# Side-chain replacements in a minibinder for a Chitinophagales outer membrane protein

The target is an outer membrane protein beta-barrel domain-containing protein from Chitinophagales.

Target sequence: MKTIGKRWLFLFLIIPCLSWGQKPLKVKYTKAGIFSLGMRIPFGFSRSYGILNVAQGLGIESRIQLGKHYNTEYYGDYLLSKQGDSAIRSNGHIGASFLLYPQDKLRRVQPFVFAGPDADFEKIHQQTNASNAASRWNFAAHAGLGMHLNISWRSDITLSTAYMLHFGNKIGIGNIAEQPVYLINGTGTDGHLLFTISMNFKIIDLWKKLRW

Starting binder sequence: DKEAMKTLEKFIEILKEIIKALKVKLKKMKKSKNGSSDDIKDLEIIIAFLKIMYKALKALLEEEERRIKKQ

The predicted pose of the binder on its target:
Amino acid sequence: MKTIGKRWLFLFLIIPCLSWGQKPLKVKYTKAGIFSLGMRIPFGFSRSYGILNVAQGLGIESRIQLGKHYNTEYYGDYLLSKQGDSAIRSNGHIGASFLLYPQDKLRRVQPFVFAGPDADFEKIHQQTNASNAASRWNFAAHAGLGMHLNISWRSDITLSTAYMLHFGNKIGIGNIAEQPVYLINGTGTDGHLLFTISMNFKIIDLWKKLRW
Amino acid sequence: DKEAMKTLEKFIEILKEIIKALKVKLKKMKKSKNGSSDDIKDLEIIIAFLKIMYKALKALLEEEERRIKKQ
Repeated sequence: MKTIGKRWLFLFLIIPCLSWGQKPLKVKYTKAGIFSLGMRIPFGFSRSYGILNVAQGLGIESRIQLGKHYNTEYYGDYLLSKQGDSAIRSNGHIGASFLLYPQDKLRRVQPFVFAGPDADFEKIHQQTNASNAASRWNFAAHAGLGMHLNISWRSDITLSTAYMLHFGNKIGIGNIAEQPVYLINGTGTDGHLLFTISMNFKIIDLWKKLRW
Repeated sequence: DKEAMKTLEKFIEILKEIIKALKVKLKKMKKSKNGSSDDIKDLEIIIAFLKIMYKALKALLEEEERRIKKQ
């Protein structure tokens, strides 16, 4: 017996419940000092090392609201992909963003621009021989656009797109005894196009006690 | 290489279909006397953002197609 029909019925019943808030959604906790936590699903697209690479990962984030038009975000992501046919590429991103909200009214959809610095960890290893590997840490910076889709007075789903540039060491392919070997080979600039889906929850007002 | 390109094409196609469906919804909302101007503006923002993502991925795909041609 297929359960797909029952899942569609549950989704159909849930949709009217989501429309309970047909009255205007009131977004709360958007003032200075609001601390938030969230989870991230990043997708990375790059042509690093001359090969198209598509990565997917998981991450965590926090935000500290600075005011009506300004927010900060701090995140850590881990992404995996195949590099060519025979290697696994891993990337860790640790970074921060400044978010700017151009709208005066707080709405269900809240677009923003953002930018900030990062650290980019990368490891490439041979799929059949994990000891054949190289890794490096680089400084990075990103800039992009996003939007919050406010789903309750304290929660949102966020979609964002950014470009991240990183600078420093590169991982290359050497040839030892006619076998490929991953190693640090040269320096330069490289980049990723990143799409991120996240869910975020406002937890507490950090400034409430400090204002007293 | 081949797997990555198929994945990119799938992302582009999914985005294209989502944008198409949202444009249909936007047209219906604009014709409806019960449509909220705030809801219409919100949907327009979502569509504009998704178009930016689509154009970025499309540009990446076209660059990869040019690279393959030159090999």

All structures and binding outcomes here are computer predictions, not measurements.

## Phenylalanine 11 to leucine, aspartate 38 to asparagine, leucine 57 to valine, glutamate 63 to proline

In the binder, Phe11 rests on the target's Phe43 and Phe45, and Leu57 on its Phe45 and Phe195. Asp38 forms a salt bridge with target Arg107, while Glu63 grazes Arg47.

This mutant is predicted to bind more weakly, so the starting design remains the parent sequence. Leu11 loses target Phe43, Val57 loses Phe45, and Asn38 keeps hydrogen bonds but no salt bridge. Thinner packing may be responsible, as may proline's disturbance of the second helix.

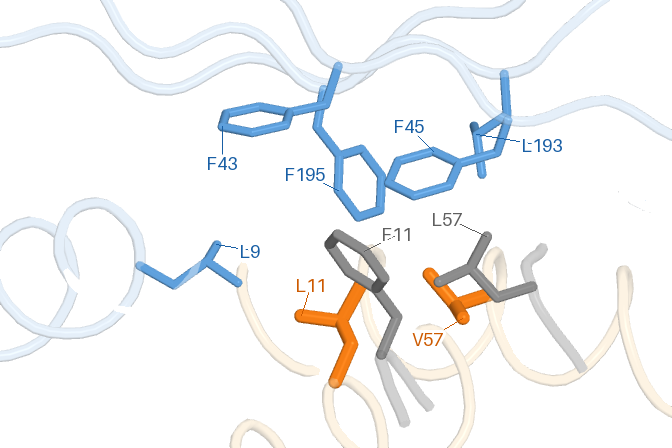
Phenylalanine 11 to leucine and leucine 57 to valine near target Phe43, Phe45 and Phe195, with old side chains gray, new ones orange and target residues blue. These views use one predicted model apiece and draw its polar contacts as dashes; a bond that most other predictions lack is treated as absent in the text.

## Leucine 15 to phenylalanine, leucine 43 to glutamine

The binder's Leu15 only just reaches target Phe195, and its Leu43 has no lasting contact with the target.

Predicted binding is improved, and the mutant becomes the parent sequence. Phe15 packs against target Phe195, and binder Met53 gains contact with Leu159. Since Gln43 still lies clear of the target, the larger aromatic side chain is the likelier cause, though it is not tested alone.

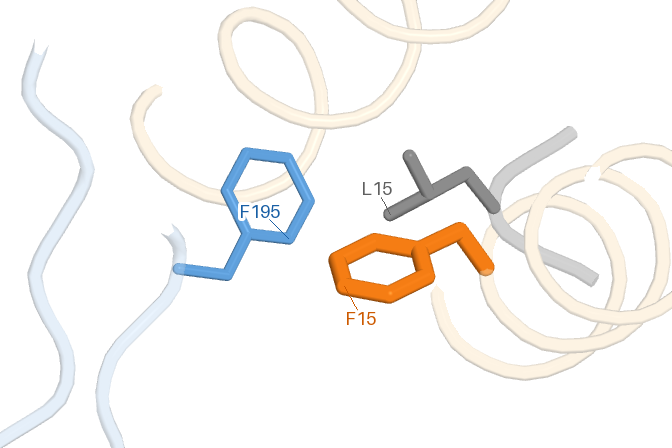
Leucine 15 to phenylalanine beside target Phe195.

## Alanine 4 to aspartate, isoleucine 46 to phenylalanine, leucine 60 to phenylalanine, glutamate 64 to methionine

Binder Ala4, Leu60 and Glu64 all touch target Leu52. Leu60 also meets the target's Phe45 and Arg47, Glu64 pairs with that arginine, and Ile46 lies against Val109, Met147 and Leu149.

The mutant is predicted to bind much more weakly and is set aside. Phe46 trades target Val109 for Pro16, and Met64 cannot form the salt bridge. These changes may outweigh the extra contacts of Phe60 and a hydrogen bond from Asp4 to the backbone of target Val54.

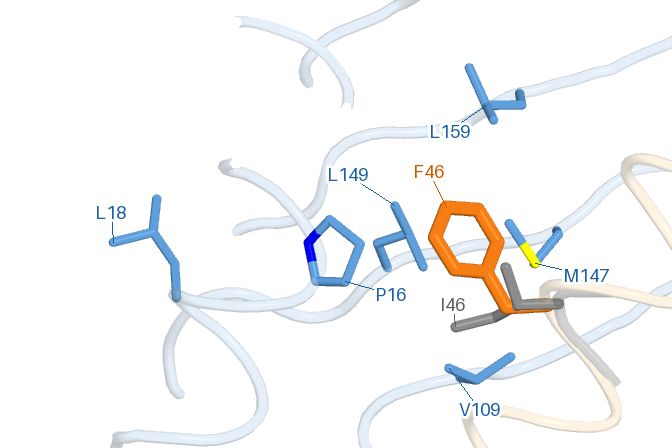
Isoleucine 46 to phenylalanine among target Pro16, Val109, Met147 and Leu149.

## Alanine 4 to valine, leucine 8 to methionine, aspartate 42 to tyrosine, leucine 50 to threonine

Binder Ala4 and Leu8 sit on target Leu52, with Leu8 also against Phe45. Asp42 pairs with target Arg107 and touches Val109, while Leu50 brushes Leu159.

Predicted binding is sharply reduced, and the parent sequence stays. The mutant has no reliable modelled position on the target, so its contacts cannot be read. Exchanging a salt-bridging carboxylate for a bulky ring is one plausible cause.

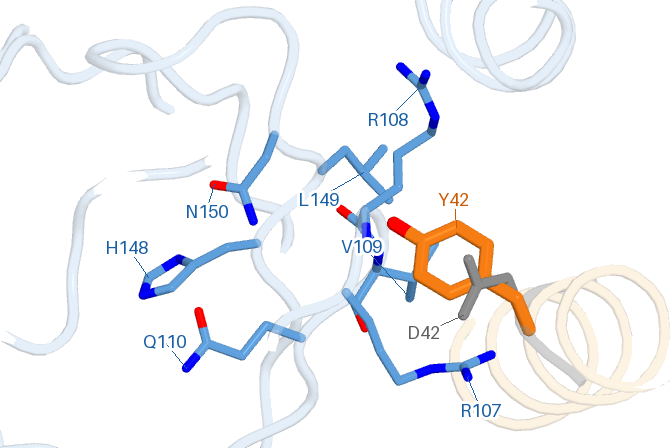
Aspartate 42 to tyrosine, overlaid on the parent's pose near target Arg107, Val109 and Leu149.

## Aspartate 1 to methionine, leucine 57 to glycine

The binder's Asp1 skims target Ile51 and Leu52, and its Leu57 bridges target Phe45 and Phe195.

This pair is predicted to bind more weakly and is dropped. Met1 settles on target Ile51, but Gly57 has no side chain to cover the aromatic rings. Glycine probably leaves a gap and may also loosen the helix.

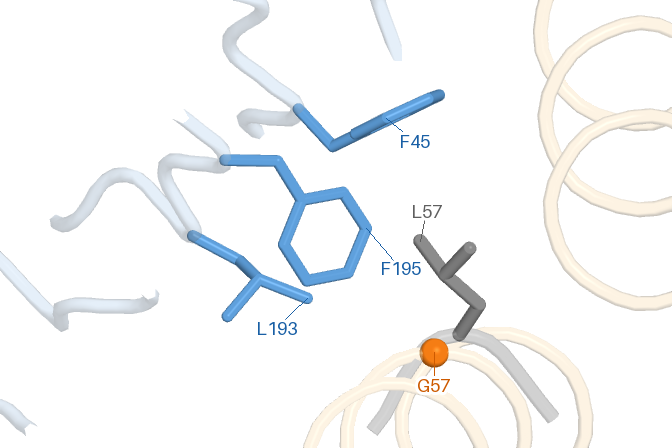
Leucine 57 to glycine near target Phe45, Leu193 and Phe195.

## Threonine 7 to tyrosine, leucine 22 to isoleucine

Binder Thr7 touches target Val54, whereas binder Leu22 has no regular partner.

Predicted binding is reduced, so neither replacement is kept. Tyr7 retains target Val54 and adds a hydrogen bond to Gln56, but the binder's second helix loses packing against the target's Leu159, Leu193 and Arg47. The ring may gain its local bond at the expense of the wider fit.

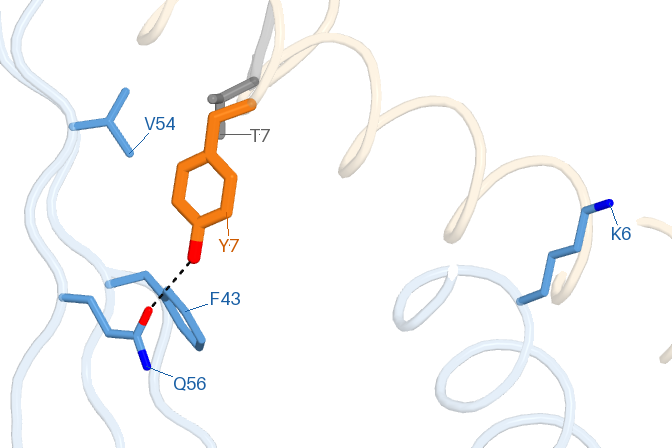
Threonine 7 to tyrosine near target Val54 and Gln56.

## Phenylalanine 11 to tyrosine, methionine 53 to alanine

Binder Phe11 lies on target Phe43 and Phe45. Met53 spans the target's Leu159, Thr161 and Phe195.

Predicted binding is essentially unchanged, and the parent sequence is retained. The binder shifts, with Tyr11 keeping both aromatic partners and adding target Lys6 and Leu9, while Ala53 holds only Phe195. Gains and losses may cancel.

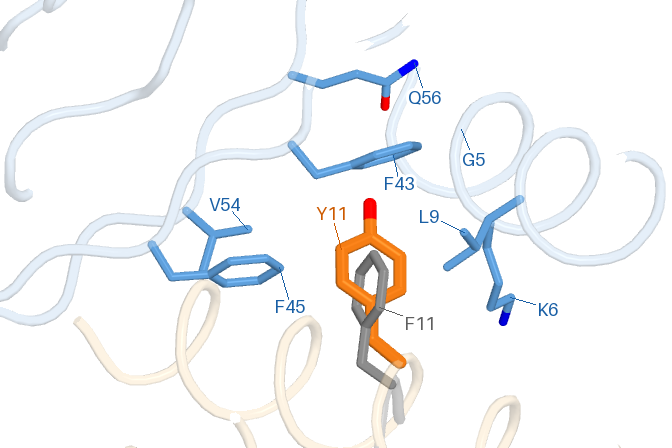
Phenylalanine 11 to tyrosine near target Lys6, Leu9, Phe43 and Phe45.

## Isoleucine 14 to tryptophan, phenylalanine 15 to leucine, lysine 41 to arginine, glutamate 63 to tyrosine

Binder Phe15 packs against target Phe195, and Lys41 against the similarly charged Arg107. Ile14 and Glu63 make glancing contact with target Phe12 and Arg47, respectively.

The mutant is predicted to bind far more weakly and is discarded. Trp14 finds target Lys6 and Tyr63 finds Arg47, but Leu15 and Arg41 are out of steady contact. Binder Leu57 also leaves target Phe195, so uncovering that ring probably contributes.

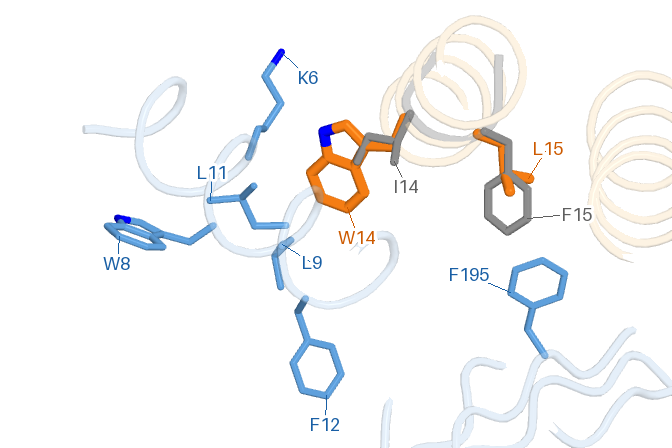
Isoleucine 14 to tryptophan and phenylalanine 15 to leucine near target Lys6, Phe12 and Phe195.

## Aspartate 1 to serine, lysine 10 to arginine

Binder Asp1 lightly touches target Ile51 and Leu52, and binder Lys10 sits near the positive charge of target Lys6.

Predicted binding hardly moves, leaving the parent sequence in place. Ser1 makes only faint contacts, and Arg10 leans on target Leu9. Both positions appear peripheral.

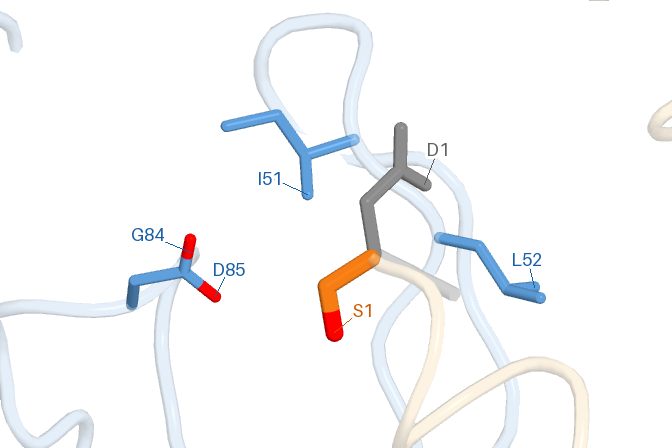
Aspartate 1 to serine near target Ile51, Leu52, Gly84 and Asp85.

## Glutamate 3 to arginine, arginine 67 to isoleucine

The binder's Glu3 grazes target Lys82, and its Arg67 lies against target Arg47 despite their shared charge.

With predicted binding about the same, the mutant is not adopted. Ile67 keeps the packing without the repulsion, but Arg3 brings a positive charge close to target Lys82. The effects may offset each other, or both may be small.

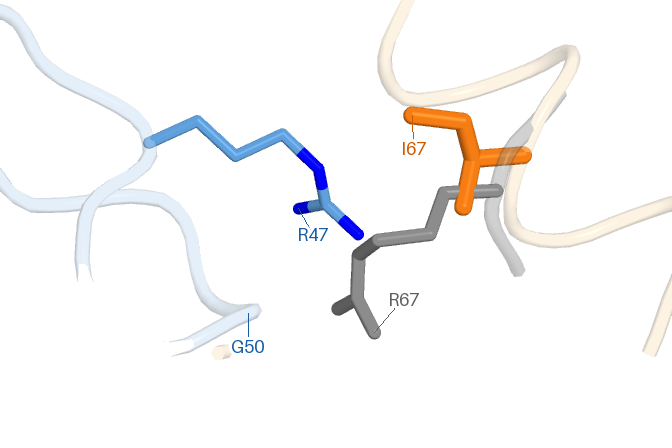
Arginine 67 to isoleucine near target Arg47 and Gly50.

## Alanine 4 to proline, lysine 41 to glutamate

Binder Ala4 touches target Leu52, and binder Lys41 rests against target Arg107.

Predicted binding is again unchanged, and the parent sequence stands. Pro4 keeps its partner, and proline is often tolerated near the start of a helix. Glu41 forms a salt bridge with target Arg107, which may add little because binder Asp38 and Asp42 already pair with it.

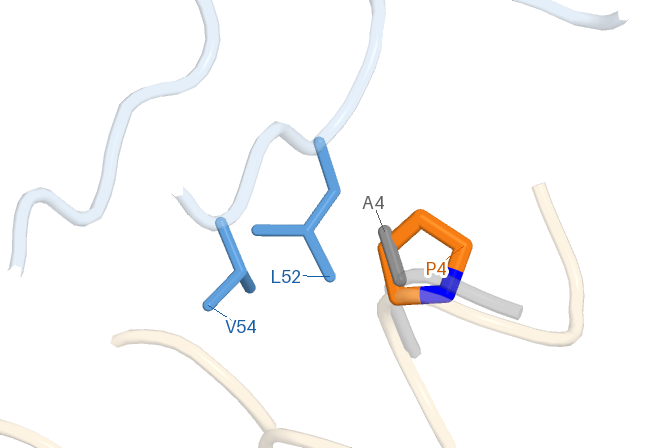
Alanine 4 to proline near target Leu52 and Val54.

## Isoleucine 18 to valine, aspartate 39 to lysine, phenylalanine 49 to tyrosine, leucine 57 to glutamine

Binder Phe49 covers the target strands at Leu145 to Met147 and Leu159 to Thr161, and Leu57 meets Phe45 and Phe195. Ile18 brushes target Ile15, while Asp39 has no steady partner.

Predicted binding falls steeply, and the mutant is rejected. The binder moves, Tyr49 leaves the Leu159 strand, and Gln57 loses target Phe45. Polar groups may be poorly accommodated in these largely nonpolar contacts, and Lys39 adds positive charge near target Arg107.

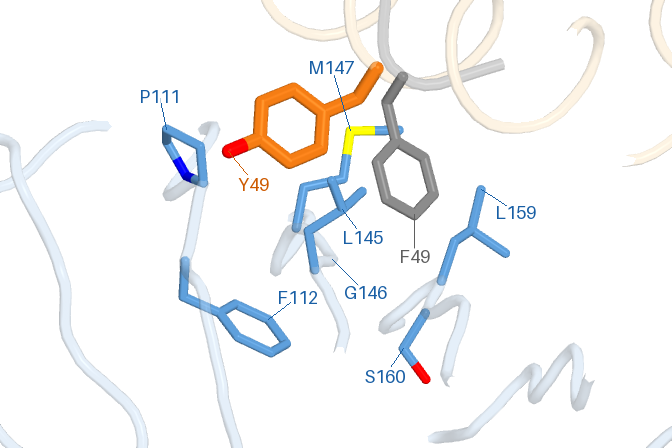
Phenylalanine 49 to tyrosine near target Pro111, Leu145, Met147 and Leu159.

## Alanine 4 to isoleucine, lysine 10 to leucine, phenylalanine 15 to methionine, aspartate 42 to tryptophan

Binder Ala4 touches target Leu52, Lys10 is near Lys6, and Phe15 rests on Phe195. Asp42 engages the target's Arg107 and Val109.

This combination is predicted to bind much more weakly and is not kept. No dependable pose emerges. Both mutants with this outcome combine an aromatic residue at 42 with a beta-branched one at 4, so either feature could be responsible, as could the loss of Phe15 here.

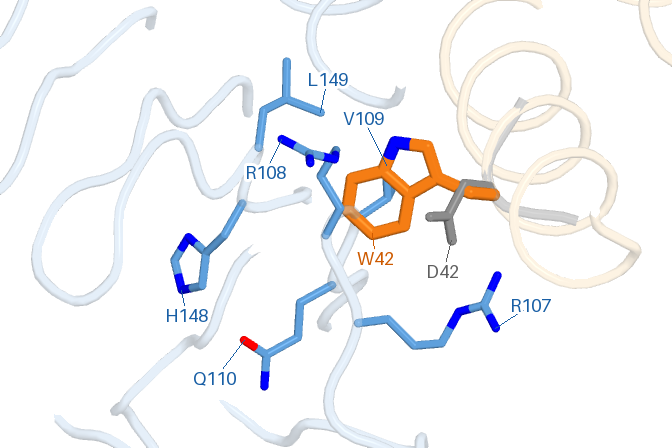
Aspartate 42 to tryptophan, overlaid on the parent's pose near target Arg107, Val109 and Leu149.

## Lysine 10 to arginine, leucine 50 to phenylalanine, alanine 56 to isoleucine, leucine 57 to tyrosine

Binder Lys10 is near target Lys6, and Leu50 scarcely reaches Leu159. Ala56 touches target Leu193, and Leu57 touches Phe45 and Phe195.

The mutant is predicted to bind more tightly and becomes the parent sequence. In a shifted pose, Phe50 packs against target Cys17, Met147 and Leu159, and Ile56 stays on Leu193. Tyr57 keeps both aromatic partners, adds target Leu193, and hydrogen bonds to Thr161 and the backbone of Leu194.

The larger side chains probably fill the interface better, with the tyrosine hydroxyl finding polar partners. Arg10 appeared earlier in a mutant with unchanged predicted binding, but no replacement here is isolated.

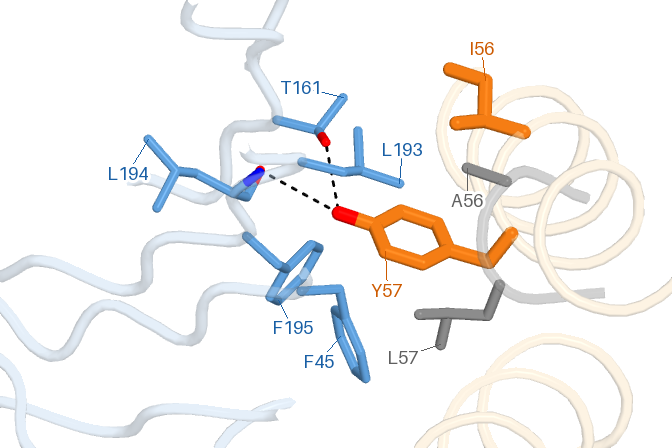
Leucine 57 to tyrosine and alanine 56 to isoleucine near target Phe45, Thr161, Leu193, Leu194 and Phe195.

## Alanine 4 to glutamine, aspartate 38 to glutamate

Binder Ala4 now touches target Leu52, Asn53 and Val54, and Asp38 pairs with target Lys105 and Arg107.

There is little change in predicted binding, so the parent sequence is kept. Gln4 hydrogen bonds to the backbone of target Val54, while binder Asp1 loses its backbone bond to Leu52. Glu38 retains target Arg107 but not Lys105. The exchange seems roughly even.

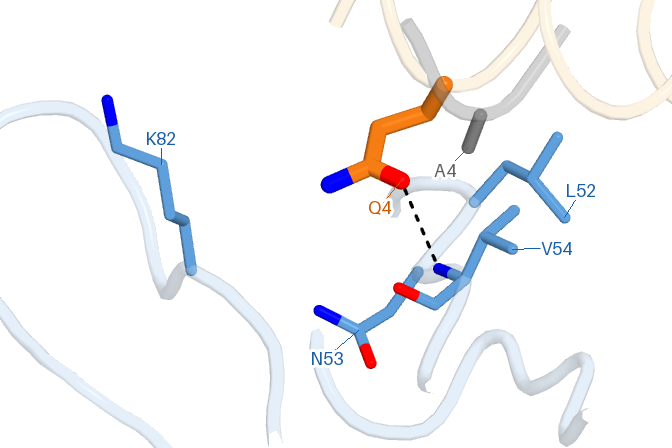
Alanine 4 to glutamine near target Leu52, Asn53 and Val54.

## Isoleucine 18 to valine, lysine 25 to glutamate, phenylalanine 50 to leucine, tyrosine 57 to arginine

Binder Ile18 touches target Leu13 and Ile14, Lys25 touches Leu18, and Phe50 meets Cys17, Met147 and Leu159. Tyr57 lies against target Phe45, Leu193 and Phe195, hydrogen bonding to Thr161 and Leu194.

Predicted binding is greatly reduced, and the parent sequence stays. Val18 and Glu25 shift toward target Phe12 and Trp20, and Leu50 barely reaches Leu159. Arg57 keeps the backbone bond but loses target Phe195 and Thr161. Removing both rings is the likely cause.

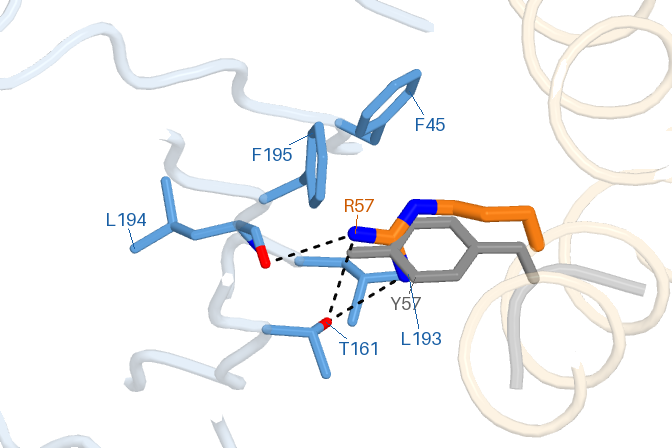
Tyrosine 57 to arginine near target Phe45, Thr161, Leu193, Leu194 and Phe195.

## The final design and the target's preferences

The best design overall, predicted to bind more tightly than the start, carries Arg10, Phe15, Gln43, Phe50, Ile56 and Tyr57.

Final binder sequence: DKEAMKTLERFIEIFKEIIKALKVKLKKMKKSKNGSSDDIKDQEIIIAFFKIMYKIYKALLEEEERRIKKQ

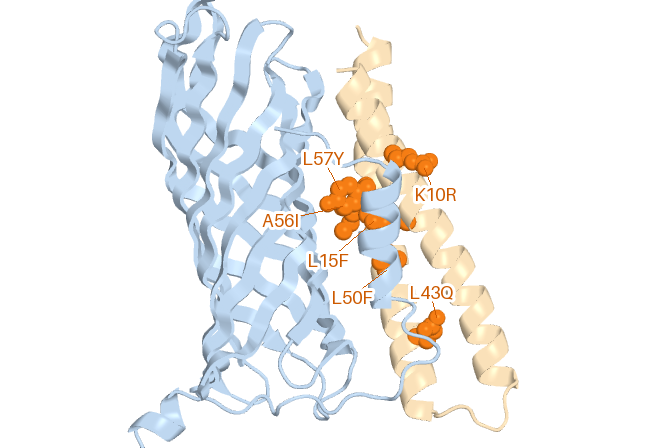
The final complex, with the target pale blue, the binder pale orange and side chains that differ from the start as orange spheres.

The predictions favor aromatic side chains over the target's nonpolar strands. Binder Phe11, Phe15 and Tyr57 gather around target Phe45 and Phe195, while Phe49 and Phe50 cover Met147 and Leu159. Tyrosine appears tolerated at 11 and well suited to 57, where its hydroxyl has partners. Aliphatic residues at 45, 46, 56 and 60 complete the packing.

At the edges, the predictions favor acidic residues at binder positions 38 and 42, facing target Arg107, and at 64, facing Arg47. Another salt bridge to Arg107 brings no evident gain, and positions 1, 3, 10 and 67 seem permissive.

Predicted binding is reduced in mutants with small or flexible polar residues at 57, without phenylalanine at 15 or 49, or with a ring at 7, 42 or 46. These are best avoided, although each was tested only alongside other replacements.